The target is an ABM domain-containing protein from Pseudomonadota.

Target sequence: MSTQTSSSTPRPVNGMQLTLLAFIRAKPGLGDELGRRLGNLVEPARAEPGNINYDLHRSNDDADVWVLYENWKGPADLAAHFELPYMKAFVAALPEVLEGEMDLRRCAMVSTVSTKP

Starting minibinder sequence: SKDLNGLKWLFEKMLGAAAEKQALKVPNDEKKMKILASFHDDAIDLVKKAKSKEELVKIYDSYVEKFRKAAQ

Folding the sequences together gives this model.
């Protein structure tokens, strides 16, 4: 008879893995242009050896808001991503299209990736 | 001015990531703390004082290299 319950806070899937959620708002009227620029990052980012996924989303509630959902093998891989020439070029041009500050949230994934269709 | 403040926040995050990357490579606590202090005491101050995106890019490139050299 087992009376013990295993009620612990979920642990990160991989202690080194880093999740980044980036919320990015375009200047009024520049939502499509911001999206185009963000879209150009997807294939190069996914080609980086430290990238696990790089998924671009547009807010259904505000057409000027875009969201990146990213997972990296570790924090050093996110740093390497920022240091690449294509990322530096993107960042340097941001004032043309960006409203305010990017909202970058660093997270640890605590559930496994779903395998259901 | 507000556009620059948003960019400053991003460069602070990018610099922090670069410092952390190099600090993780070194087993020596003294080198680790020197890299982190250079970020917190030097790089951040320069970012806050920067008056253009061109200055921010120069600060970033300079300190990425400084962190790398300090980790060697």

All structures and outcomes described here are model predictions, and none was tested experimentally.

## Design 1: M14->I

The starting binder served as the first baseline. M14->I replaced a helix 1 methionine that rested against the target's F82 and V91. I'd call this change a heavy loser for predicted binding. The variant could not be placed reliably on the target, so no new contacts could be read. Isoleucine is shorter and branches near the backbone, and it may have lacked methionine's flexible reach into this hydrophobic patch.

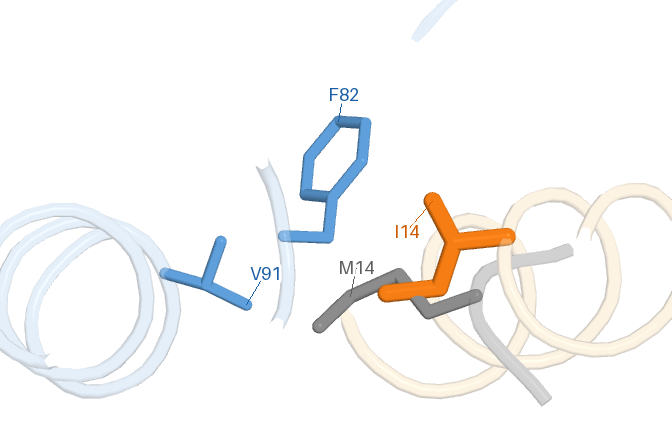
M14->I beside target F82 and V91, with the old side chain in gray, the new one in orange and target residues in blue. Only one of the repeated predictions is pictured each time, with dashes for its possible hydrogen bonds; a bond that most other predictions lack is treated as absent in the text.

## Design 2: K21->I

K21->I removed a helix 1 lysine that lay along target A76 and A79 and formed a salt bridge with E83. The verdict was sharply reduced binding in the model, and K21 stayed. No dependable arrangement of the complex emerged. Losing the positive charge opposite E83 was a likely cause.

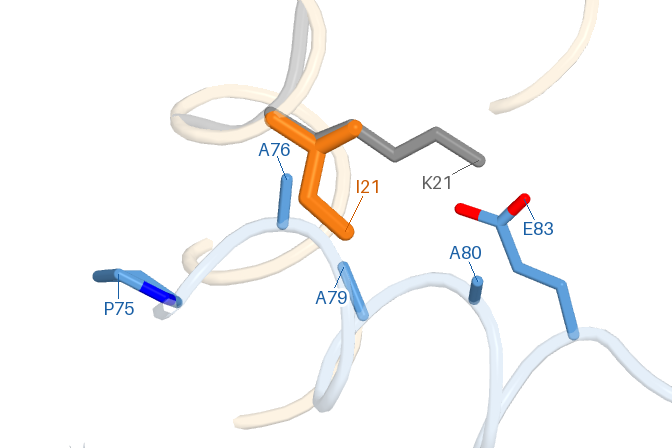
K21->I, overlaid on the earlier design's pose, near target A76, A79 and E83.

## Design 3: G6->N

G6->N added a side chain to helix 1 where glycine only grazed the target's loop residues G100 and E101. Predicted affinity turned out higher, and this design became the baseline. N6 settled against both residues and hydrogen-bonded to the backbone of G100. Loops often leave backbone groups exposed, which probably made a small amide a good partner here.

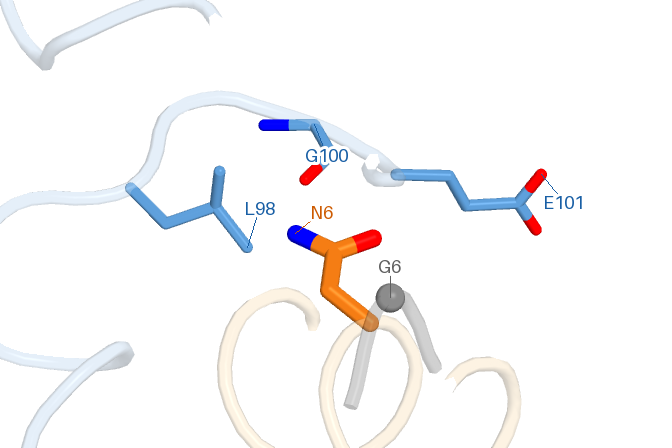
G6->N with target L98, G100 and E101.

## Design 4: A17->F

A17->F enlarged a helix 1 alanine that touched target A79 and F82. I'd call it a winner for modelled binding, and it joined N6 in the baseline. The ring kept those neighbors and also reached target L78, L104 and R106. It apparently filled space between the target's helix and strand that alanine had left open, burying more nonpolar surface.

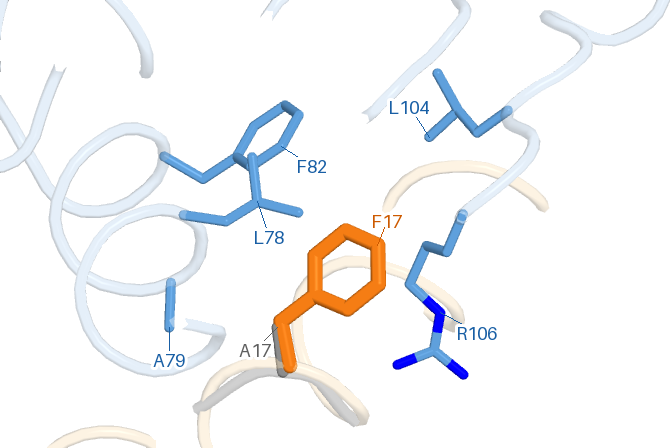
A17->F among target L78, A79, F82, L104 and R106.

## Design 5: H40->F

H40->F altered a histidine on binder helix 2 that had no lasting contact with the target. The verdict was essentially unchanged predicted binding, so H40 was retained. F40 did not engage the target either, and the position was presumably too remote to contribute.

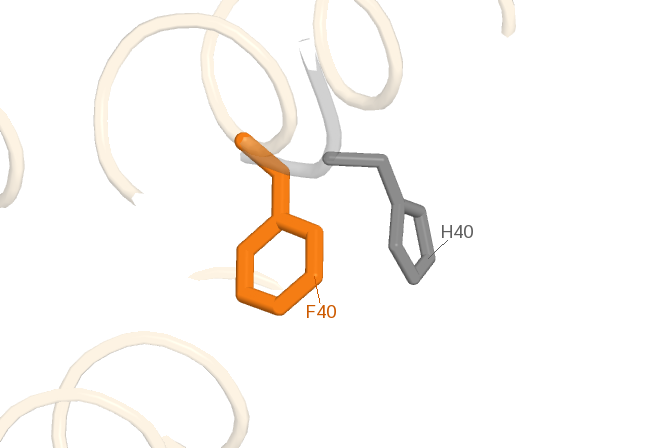
H40->F, with the old binder overlaid on the new pose and no target residue near enough to draw.

## Design 6: K21->M

K21->M put a long, uncharged chain in place of the lysine that touched target A76 and A79 and paired with E83. Computed affinity turned out far lower, and the change was dropped. The model found no convincing placement for the binder. Methionine resembles lysine in length and flexibility, so this result pointed more firmly to charge as the missing ingredient.

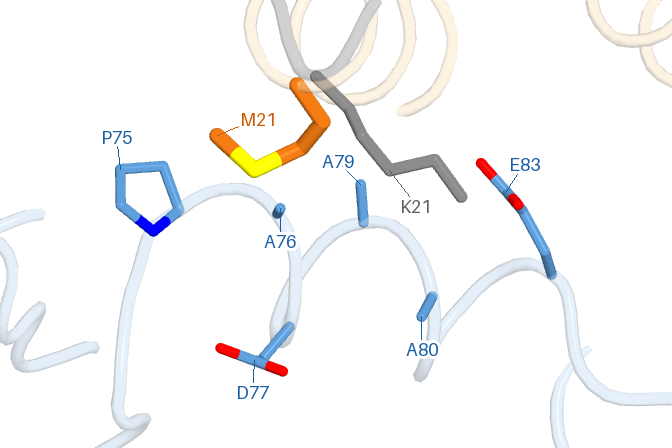
K21->M, overlaid on the earlier design's pose, near target A76, A79 and E83.

## Design 7: L10->Y

L10->Y introduced an aromatic ring on helix 1 where leucine sat against target V91 and M102. I'd call this a loser for predicted binding, by a wide margin, and L10 stayed. Y10 kept those contacts and added target F82, while binder K2 gained a salt bridge to target E99. These gains did not explain the result. The ring may have been too bulky, or its hydroxyl poorly suited to nonpolar surroundings.

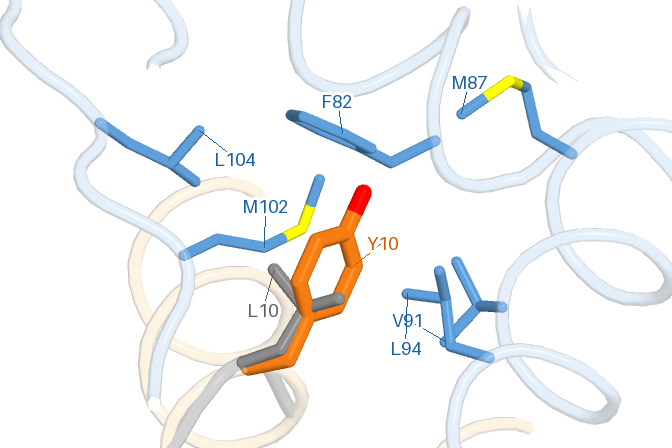
L10->Y with target F82, V91 and M102.

## Design 8: Y60->N

Y60->N shortened a helix 3 tyrosine that leaned on target E83 and K88. The verdict was reduced binding in the prediction, and the baseline stood. N60 made only glancing contact with K88. The broad ring had probably covered the hydrocarbon stems of those charged side chains, which asparagine was too small to do.

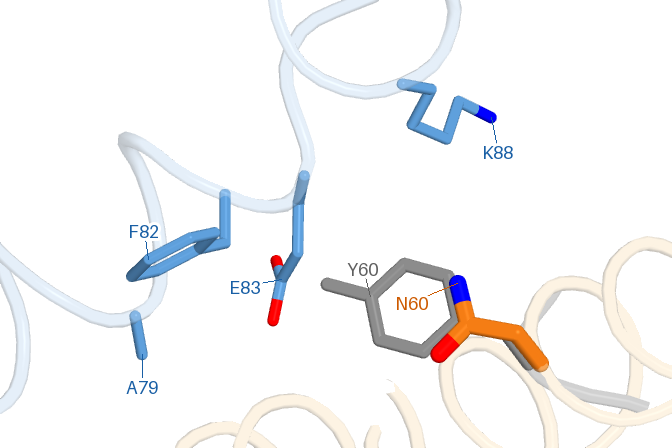
Y60->N near target F82, E83 and K88.

## Design 9: L10->W

L10->W placed a still larger ring at the leucine that met target V91 and M102. Predicted affinity turned out much lower, so leucine remained. W10 additionally touched target F82 and L94, and binder K53 met target A92. However, binder F11 lost target V91, and binder Y60 lost target E83. As with tyrosine, excess bulk was a plausible cause, here apparently shifting how the helices sat.

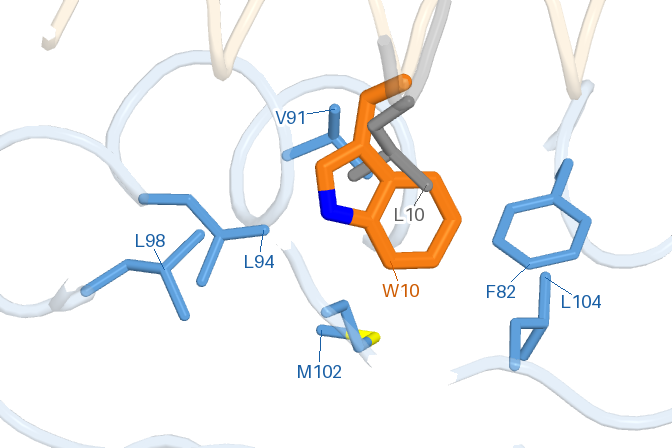
L10->W among target F82, V91, L94 and M102.

## Design 10: D3->E

D3->E lengthened an aspartate early in helix 1 that formed a salt bridge with target K27 and touched P95. I'd call it neutral for predicted binding, and D3 was kept. E3 preserved the bridge but left P95, while binder W9 gained a hydrogen bond to the backbone of target M102. Either acid seemed able to supply the charge opposite K27.

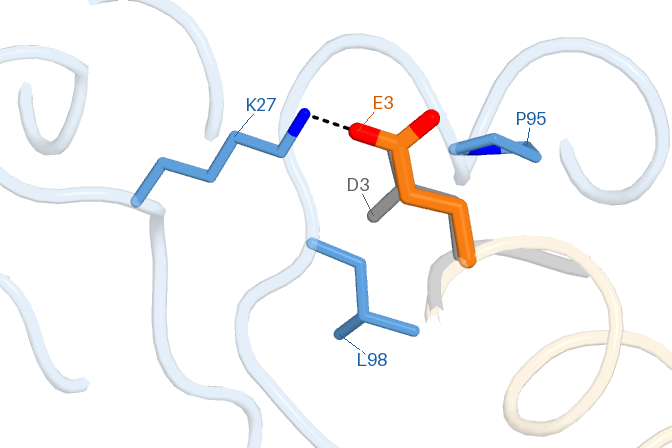
D3->E with target K27, P95 and L98.

## Design 11: L10->I

L10->I swapped the leucine against target V91 and M102 for its isomer. The verdict was about the same modelled binding, which left L10 in the baseline. I10 touched the same target residues. Set beside the aromatic variants, this suggested that size and aliphatic character mattered more here than the exact branching.

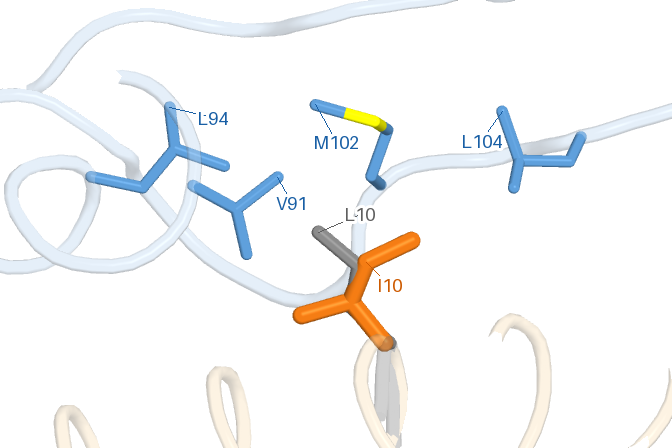
L10->I near target V91, L94 and M102.

## Design 12: A18->I

A18->I added bulk at a helix 1 alanine that only brushed target A79 and E83. Computed affinity turned out far lower, and A18 stayed. The binder's placement was too uncertain to show why. Isoleucine may have crowded the target helix, since light contact does not always mean there is room to spare.

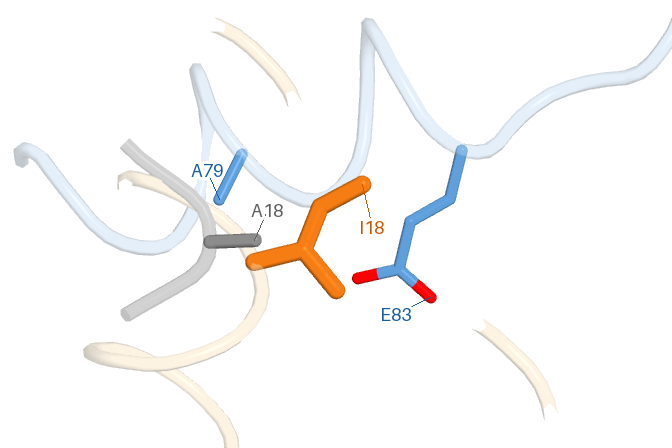
A18->I beside target A79 and E83.

## Design 13: W9->K

W9->K replaced a helix 1 tryptophan that lay against target E101 and hydrogen-bonded to it. I'd call this change a winner for predicted binding, and it was carried forward with N6 and F17. K9 still lay along E101 and now formed a salt bridge with it. A flexible, positively charged chain probably complemented this acidic loop residue better than a large neutral ring.

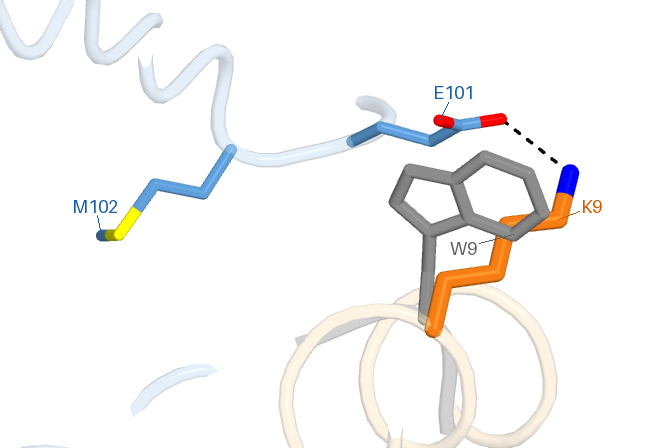
W9->K with target E101 and M102.

## Design 14: M14->Q

M14->Q put a polar chain of similar length where methionine met target F82 and V91. The verdict was greatly reduced binding in the model, and the change was discarded. No trustworthy complex was obtained. Burying an amide against nonpolar residues was probably costly. Together with the isoleucine result, this suggested a need for both reach and hydrophobicity.

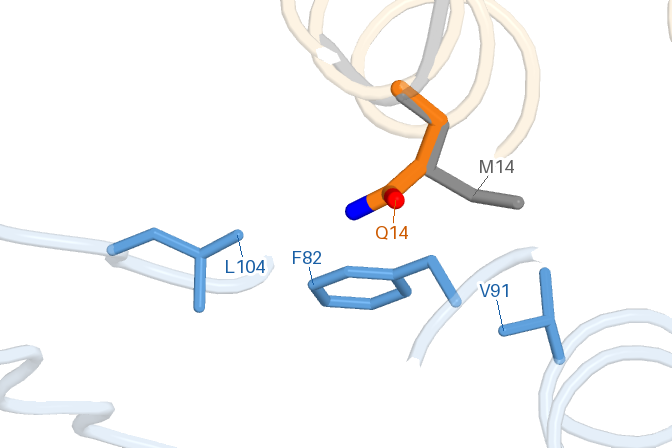
M14->Q, overlaid on the earlier design's pose, near target F82, V91 and L104.

## Design 15: F11->M

F11->M exchanged a helix 1 ring resting on target V91 for a flexible chain. Predicted affinity turned out roughly unchanged, and F11 was retained. M11 only skimmed V91, and binder Y60 lost its contact with target E83. The ring's contribution appeared modest enough for another hydrophobic residue to stand in.

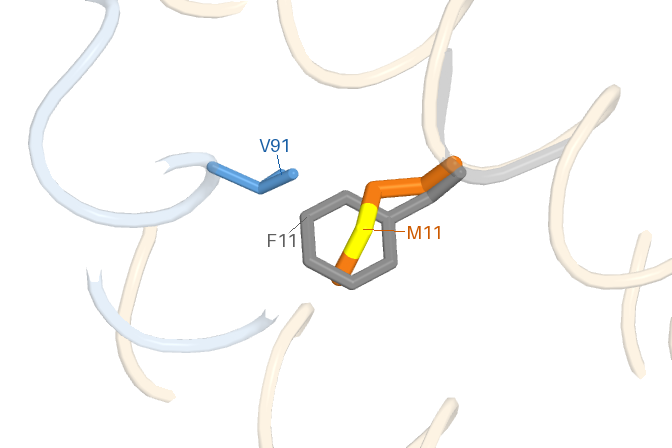
F11->M beside target V91.

## Design 16: K21->R

K21->R substituted arginine for the lysine that ran past target A76 and A79 to pair with E83. I'd call it neutral for modelled binding, so the baseline kept K21. R21 preserved those contacts, including the salt bridge, and also touched target A80. Its contrast with isoleucine and methionine supported the inference that positive charge was the key feature.

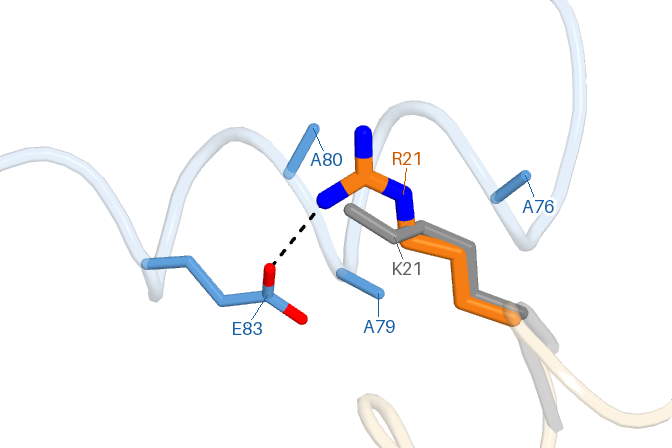
K21->R with target A76, A79, A80 and E83.

## Design 17: D3->I

D3->I put a hydrophobic residue in place of the aspartate that paired with target K27 and touched P95. The verdict was reduced predicted binding, and D3 stayed. I3 still met P95 but could not form the salt bridge. Glutamate had done the reverse at no evident cost, so the charge pair probably mattered more than the packing.

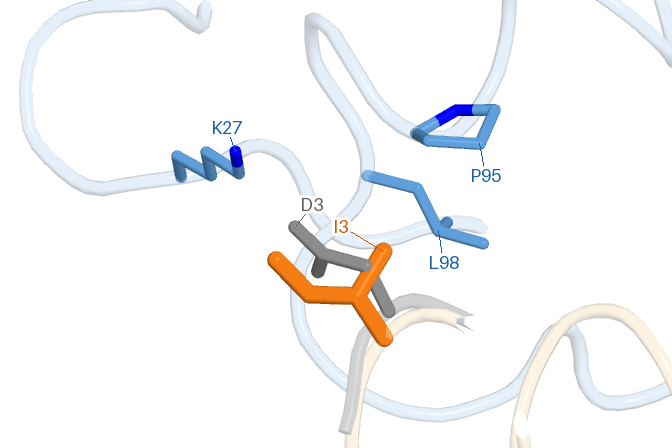
D3->I near target K27, P95 and L98.

## The final design and its lessons

Design 13 was the best overall. It combined G6->N, A17->F and W9->K, and was predicted to bind far better than the start.

Final sequence: SKDLNNLKKLFEKMLGFAAEKQALKVPNDEKKMKILASFHDDAIDLVKKAKSKEELVKIYDSYVEKFRKAAQ

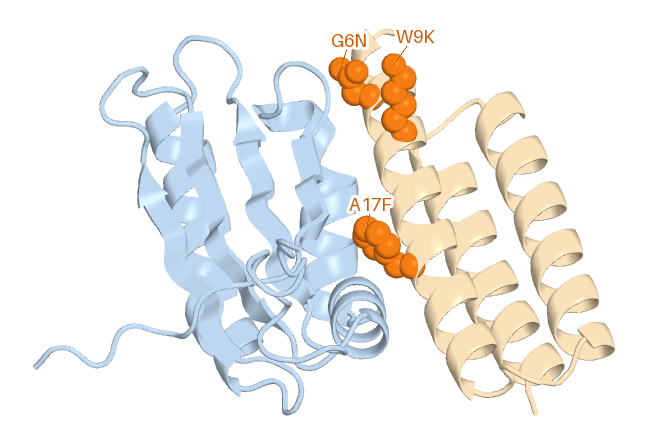
The final complex, with the target in pale blue, the binder in pale orange and side chains that differ from the start as orange spheres.

The predictions favored an interface carried mainly by binder helix 1, with a closely fitted hydrophobic center. That meant leucine or isoleucine at position 10 against target V91 and M102, methionine at 14 against target F82 and V91, and phenylalanine at 17 spanning the target's helix and strand. On helix 3, tyrosine at 60 gave support against target E83 and K88.

Around that center, they favored matched polar partners: an acid at binder position 3 for target K27, asparagine at 6 for the backbone of target G100, lysine at 9 for target E101, and lysine or arginine at 21 for target E83. Binder positions 11 and 40 tolerated the changes tried. The changes to avoid, by these predictions, were large rings at 10, a branched or polar replacement at 14, added bulk at 18, a small polar residue at 60, and loss of charge at 3 or 21.